The starting design was a 126-residue nanobody that sat against a largely helical patch near the N-terminus of its target, a helix-turn-helix domain-containing protein from Clostridium. All structures and outcomes described here were predicted computationally, and none was tested experimentally.

Target sequence: MSKVLFLRRGYAIPQELVADKLGISRKTLRKKEKGEGDFTKSEMIAYTDILKNYDPELTVDEIFFN

Starting nanobody sequence: QVQLVESGGGPVEAGGSLRLSCAASGRVDSNYAFAWFRQAPGKEREFLSVLLWDDGTTSIADSVKGRFTMSRDPAKITVYLQMNGLKPEDTAVYYCAATRIRYIQNFWSASSYVDWGQGTQVTVSS

Computed backbone of the complex, before any changes:
Amino acid sequence: MSKVLFLRRGYAIPQELVADKLGISRKTLRKKEKGEGDFTKSEMIAYTDILKNYDPELTVDEIFFN
Amino acid sequence: QVQLVESGGGPVEAGGSLRLSCAASGRVDSNYAFAWFRQAPGKEREFLSVLLWDDGTTSIADSVKGRFTMSRDPAKITVYLQMNGLKPEDTAVYYCAATRIRYIQNFWSASSYVDWGQGTQVTVSS
């Protein structure tokens, strides 16, 4: 279970919104959130920007690299 | 507001296992998050794990990943912390906490949680 999946579900952010912002399908997003594929650097940055609307102190390292 | 009662703590030998329980009373719905923290003597409370009540989604602190697992039983309105491979440094008072998700900014911070149990002592002998 990835930290990014936990946060998306915790903030109740729709998969479709995230998938659109990252430029990937909902199916691809589900796989990457489960750890069945890697996020690209640009995807990590975009995802983090979405999450910063809820916690402005979040960083790419904290979410994706711990 | 939710009342929380932890149980399952006690003495255990190094390498052993314990399962902590946290029974919740009051109205618990899909908008709740539950967390486990611990506090060793002279230290600050340490985040261990968090669970979203709605679907049981969890996140575990890196320091205990692979050894500790959080879960729930929706029928008993109870969350659990399964602790394996216990070490003397795991000796602490373990706390269950809960709050409504709408009010959370930081899921890992003790200050985000409104309702707390009394704590249960875990003592790991070498």

Residues are numbered sequentially along each chain, not by an antibody scheme. In the binder's CDR2, V50, L52, T57 and S59 gathered around target F6. L52 also reached target R9 and G10, T57 met target M1, and binder D55 formed a salt bridge with R9. In CDR3, F107 lay against target F6, L7, G10 and Y11, and W108 against target K3 and L7. Binder Q105 made a backbone hydrogen bond to target Y11 and touched the target's own D55, while framework D62 rested on target N66.

The first mutant changed S to F at position 59, where the CDR2 serine touched target F6. It ranked lower than the starting design, which remained the running best. The complex could not be modelled with confidence, so no contacts were available to explain the result.

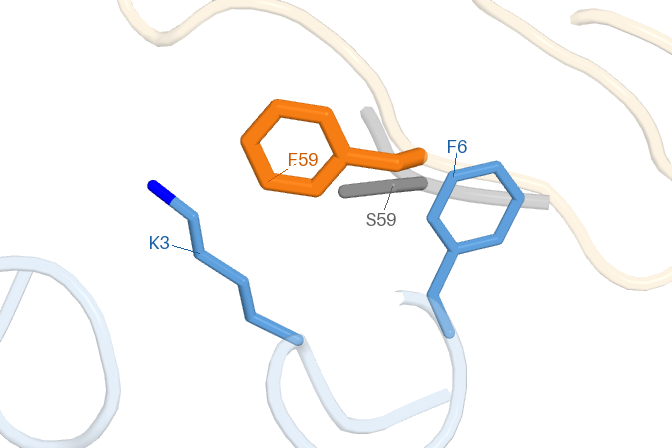
S to F at position 59, with the old side chain in gray, the new one in orange and target K3 and F6 in blue. Throughout, dashed lines are the polar contacts of just the one model drawn; only those that persist from model to model count as bonds in the text.

Q to S at position 105 shortened the CDR3 residue that bonded to target Y11 and touched target D55. The predicted effect was neutral, and the edit was not kept. Serine retained the backbone hydrogen bond, while the contact with target D55 and that between binder D62 and target N66 disappeared, suggesting that neither mattered much here.

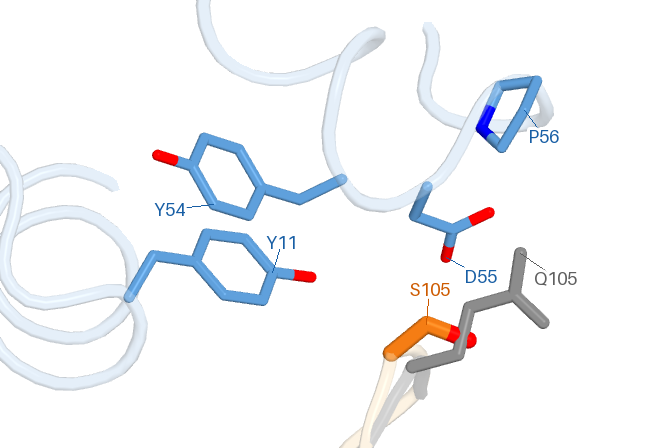
Q to S at position 105, beside target Y11, Y54, D55 and P56.

S to W at position 59 replaced the serine next to target F6 with the largest aromatic side chain. This mutant came out ahead in the prediction and became the running best. Tryptophan covered target S2 and K3 as well as F6. Elsewhere, binder W108 gained a hydrogen bond to target E62, and binder D62 left target N66. The broad indole probably fitted this surface in a way that phenylalanine could not.

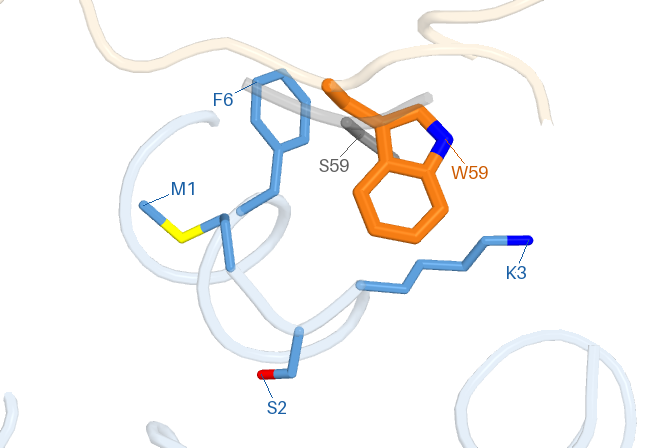
S to W at position 59, with target M1, S2, K3 and F6.

On the W59 design, Q to K at position 105 put a positive charge where glutamine bonded to target Y11 and lay against target D55 and P56. The edit was predicted to be harmful. Lysine kept only the backbone bond and formed no salt bridge with target D55. Since serine had given up side-chain contact harmlessly, lysine's length or charge was the likelier cause.

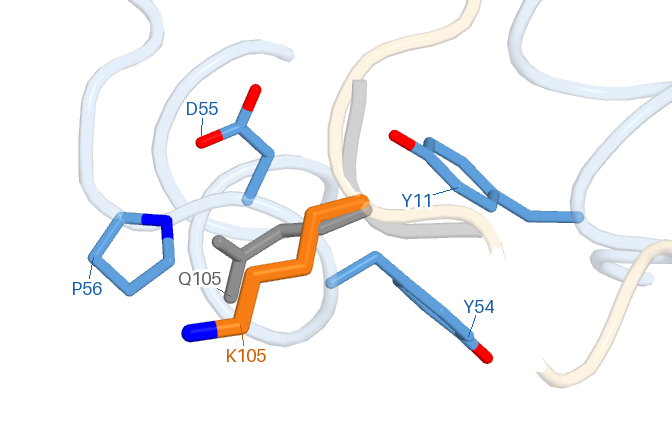
Q to K at position 105, near target Y11, Y54, D55 and P56.

The next edit was W to Y at position 108, whose indole contacted target K3, F6 and L7 and hydrogen-bonded to target E62. The mutant ranked far lower than the running best. No reliable binding arrangement emerged, suggesting that tyrosine's smaller ring and differently placed donor could not stand in for the indole.

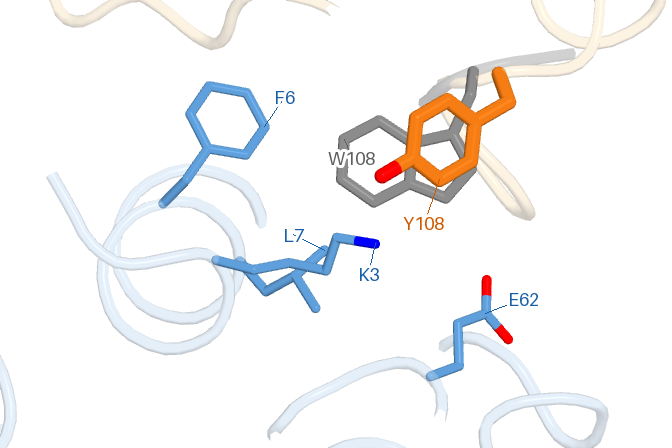
W to Y at position 108, laid onto the earlier design's pose, with target K3, F6, L7 and E62.

T to S at position 58 removed a methyl group from a CDR2 residue that only grazed target M1 and F6. The edit was predicted to be harmless but was not carried forward. Serine made the same marginal contacts, so the methyl group appeared to contribute little.

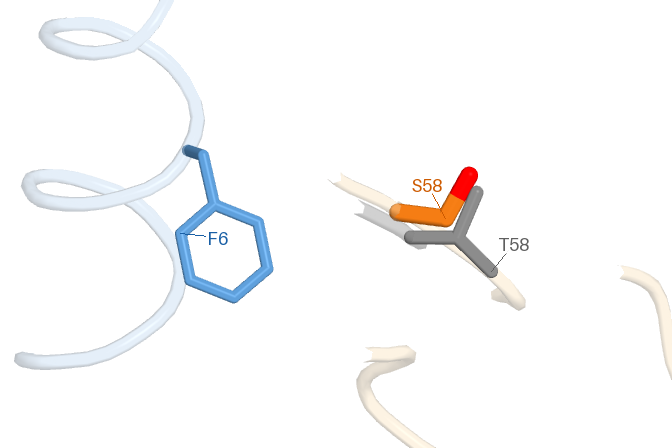
T to S at position 58, beside target F6.

F to L at position 107 exchanged the ring lying across target F6, L7, G10 and Y11 for a branched aliphatic group. The predicted effect was strongly negative, and the binder's placement became uncertain. Glycine leaves a hollow on a helix surface, and phenylalanine probably filled the one at G10 better while also meeting the flanking aromatic residues.

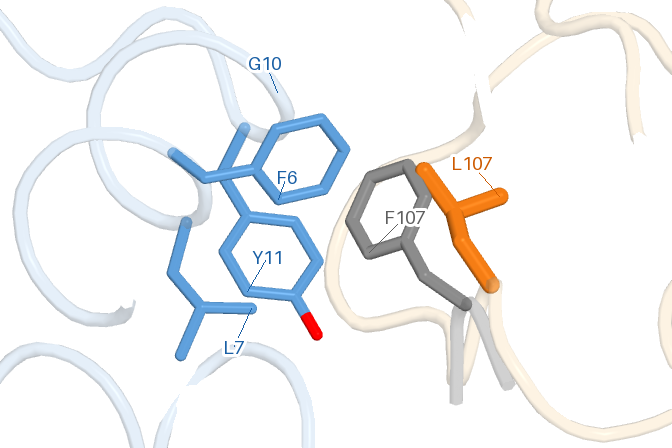
F to L at position 107, superimposed on the earlier design's pose, with target F6, L7, G10 and Y11.

F to V at position 107 set a still smaller side chain at the same contact with target F6, L7, G10 and Y11. It came out far behind in the prediction. As with leucine, no trustworthy complex resulted, implying that hydrophobic character alone was insufficient here.

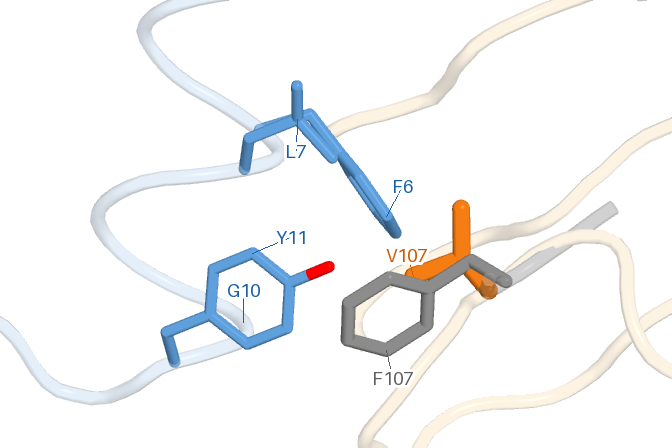
F to V at position 107, with target F6, L7, G10 and Y11.

W to I at position 59 replaced the indole covering target S2, K3 and F6 with a compact, branched side chain. This mutant ranked far lower and could not be placed confidently on the target. Isoleucine presumably lacked the reach and flat face of tryptophan.

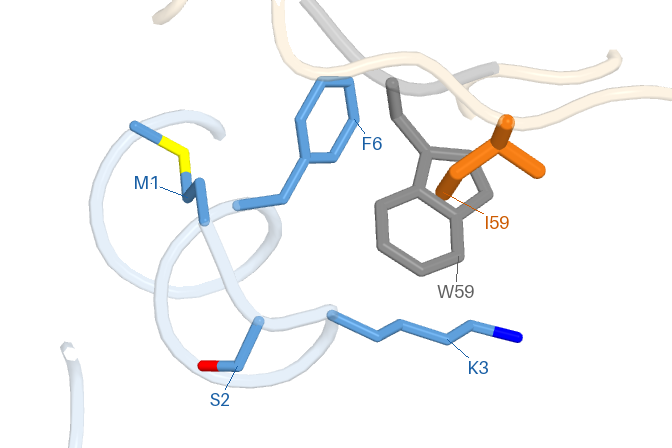
W to I at position 59, near target M1, S2, K3 and F6.

V to A at position 50 trimmed a CDR2 residue that pressed against target F6. The edit was predicted to be very harmful. The binding geometry was left unresolved, but losing the methyl groups may have opened a gap beside F6 or removed support from neighboring binder side chains.

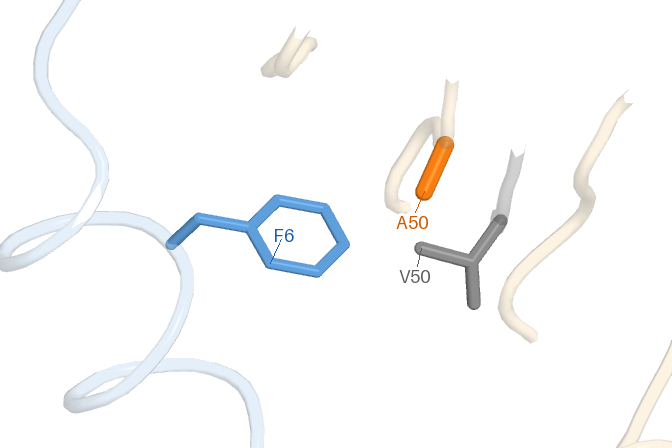
V to A at position 50, next to target F6.

N to Y at position 106 enlarged a CDR3 residue that only brushed target D55. The predicted effect was large and negative, with no dependable model of the complex. So slight an original contact did not explain the result, although tyrosine may have crowded the interface or disturbed the loop carrying F107 and W108.

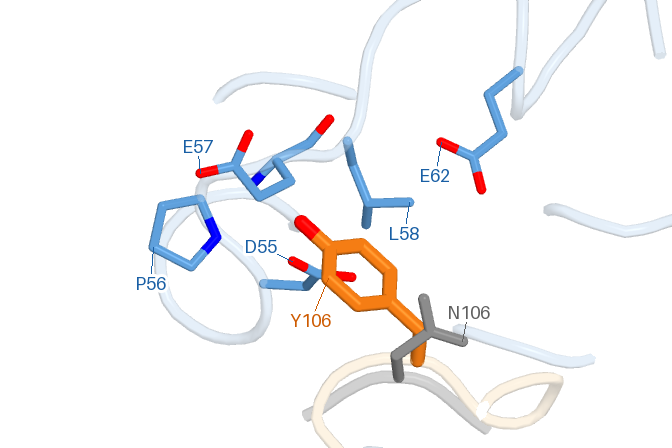
N to Y at position 106, laid onto the earlier design's pose, with target D55, P56, E57, L58 and E62.

T to A at position 99 altered a residue at the start of CDR3 that had no consistent contact with the target. The mutant ranked higher, and the running best now carried both W59 and A99. Alanine made no consistent contact either, so any benefit was presumably indirect, perhaps arising from how the loop settled against the nanobody core.

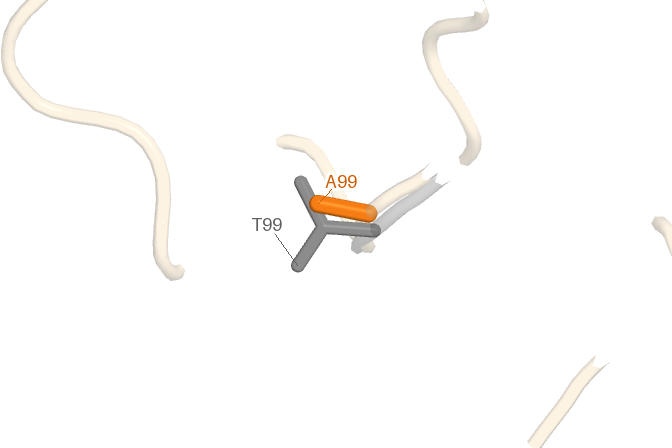
T to A at position 99, with no target residue near enough to be drawn.

On this background, W to H at position 108 put a smaller ring where tryptophan met target K3, F6 and L7 and bonded to target E62. It came out far behind the running best, with no well-defined position on the target. Histidine can also donate a hydrogen bond from a ring nitrogen, which pointed to the indole's large nonpolar surface as the missing feature.

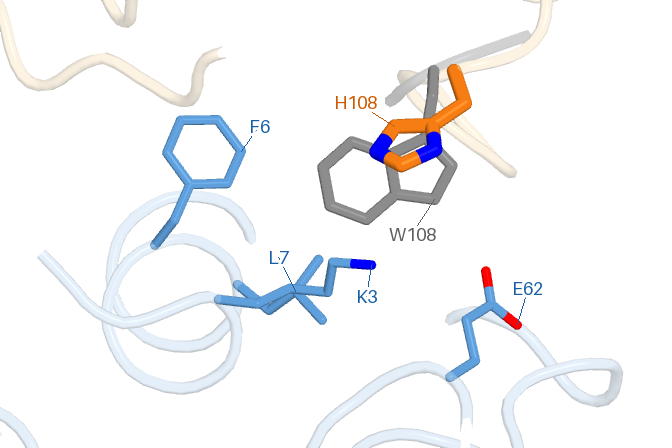
W to H at position 108, overlaid on the earlier design's pose, with target K3, F6, L7 and E62.

L to I at position 52 moved the branch point of a CDR2 side chain that touched target F6, R9 and G10. The mutant ranked far lower. Isoleucine still met F6 and G10 but no longer reached R9, suggesting that this site depended on leucine's shape more than on its volume.

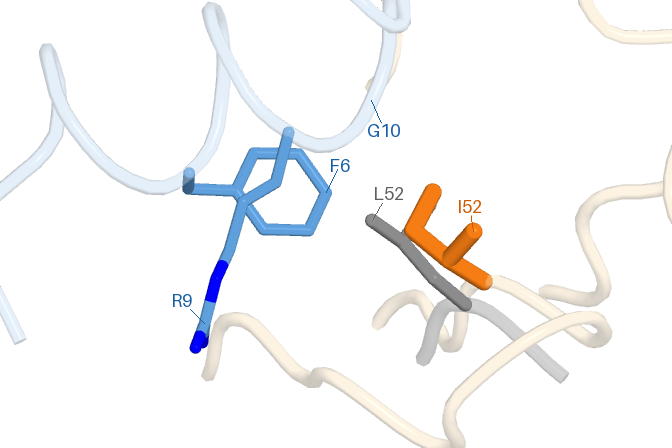
L to I at position 52, against target F6, R9 and G10.

I to S at position 104 made a CDR3 residue small and polar where isoleucine had only skimmed target Y11. The predicted effect was negative. The binder shifted, with serine touching Y11 and forming a backbone-to-backbone hydrogen bond with target G10. Binder D54 and D55 gained salt bridges to target R9 and K34, respectively, and binder T57 met target L5. However, binder L52 left G10, and the hydrogen bonds from T57 to R9 and from binder Q105 to Y11 were lost. The new contacts apparently did not compensate for leaving the original arrangement.

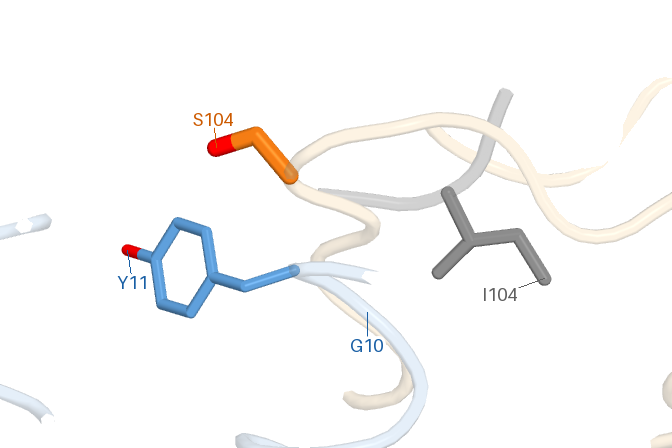
I to S at position 104, with the old binder laid onto the new pose beside target G10 and Y11.

W to S at position 59 restored the starting residue in place of the tryptophan spanning target S2, K3 and F6, while retaining A99. The reversal was predicted to be harmful. Serine touched only F6, supporting the idea that the indole's wider coverage was still useful in this background.

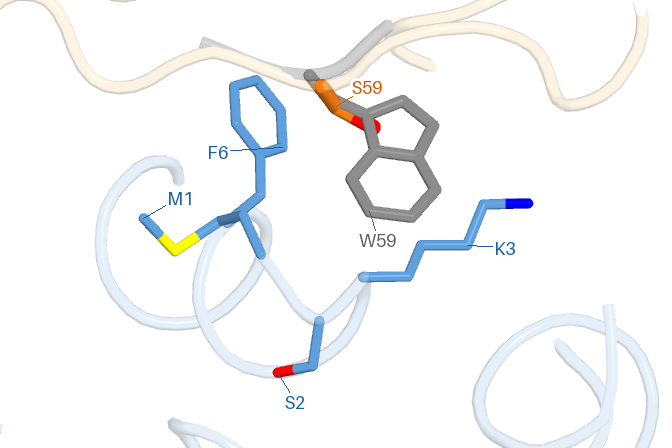
W to S at position 59, with target M1, S2, K3 and F6.

T to N at position 57 changed a CDR2 residue that, in the running best, contacted target M1, F6 and R9 and hydrogen-bonded to R9. This mutant came out behind. Asparagine stayed against M1 and R9 but lost the hydrogen bond and the F6 contact. Threonine's pairing of hydroxyl and methyl groups probably better suited a site between charged and aromatic residues.

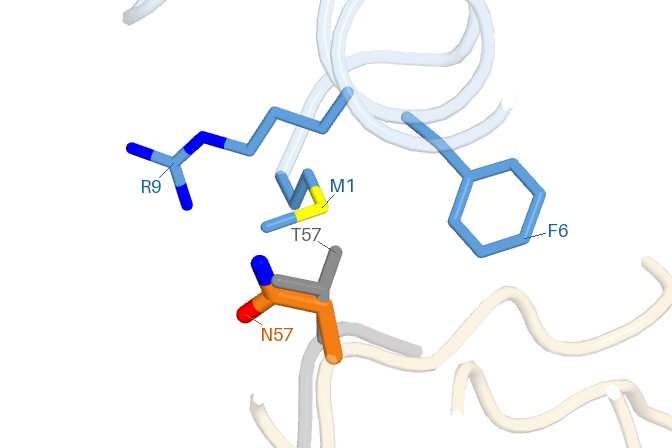
T to N at position 57, among target M1, F6 and R9.

W to Y at position 108 was then tried with A99 present, again replacing the indole that met target K3, F6, L7 and E62. The predicted effect was strongly negative, as before. The complex was again uncertain, so A99 did not appear to relax the need for tryptophan.

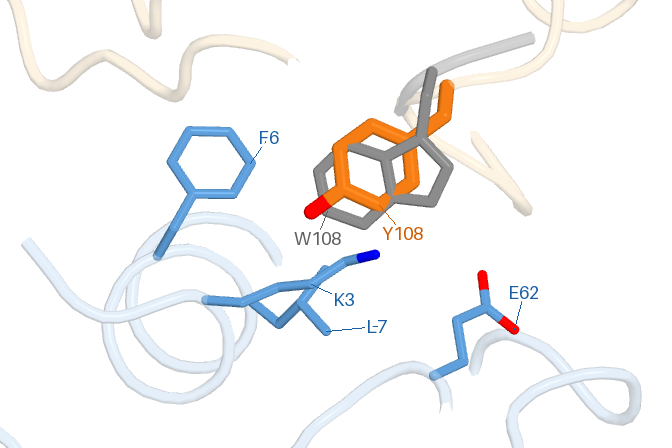
W to Y at position 108, near target K3, F6, L7 and E62.

I to R at position 101 introduced a long, positively charged side chain into CDR3, where isoleucine had made only glancing contact with target G10. The mutant ranked far higher and became the running best. Arginine lay against G10 and hydrogen-bonded to the backbone of target R9, while binder D55 regained the salt bridge to R9 seen in the starting design. Arginine's reach and hydrogen-bond donors likely helped anchor this edge of the interface.

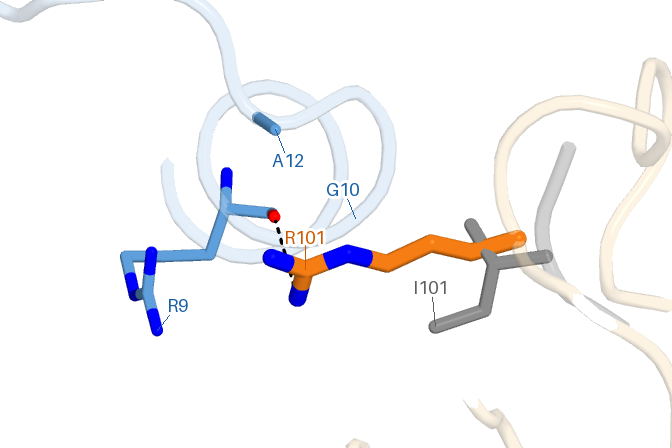
I to R at position 101, with target R9, G10 and A12.

The best design overall combined S to W at position 59, T to A at position 99 and I to R at position 101. It ranked far higher than the starting design, and its interface was predicted with confidence.

Final nanobody sequence: QVQLVESGGGPVEAGGSLRLSCAASGRVDSNYAFAWFRQAPGKEREFLSVLLWDDGTTWIADSVKGRFTMSRDPAKITVYLQMNGLKPEDTAVYYCAAARRRYIQNFWSASSYVDWGQGTQVTVSS

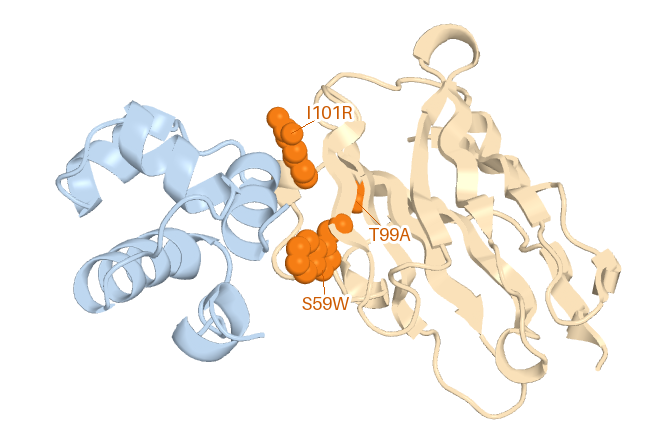
The whole final complex, with the target in pale blue, the binder in pale orange and the side chains that differ from the start as orange spheres.

Taken together, the predictions favored a closely fitted, mostly nonpolar surface around target F6, L7 and G10. Large aromatic binder residues carried much of it: tryptophan at 59 over the target's N-terminal residues, phenylalanine at 107 over G10 and its neighbors, and tryptophan at 108 against K3, F6 and L7. Valine at 50, leucine at 52 and threonine at 57 completed the enclosure of F6. At the rim, the favored design held target R9 through binder D55 and R101 and kept the backbone bond between binder Q105 and target Y11. Away from the contact surface, alanine was preferred to threonine at 99.

Serine was tolerated at binder positions 58 and 105. The predictions argued against smaller side chains at 50, 59, 107 and 108, even aromatic ones where these were tried, and against isoleucine at 52, asparagine at 57, serine at 104, lysine at 105 and tyrosine at 106.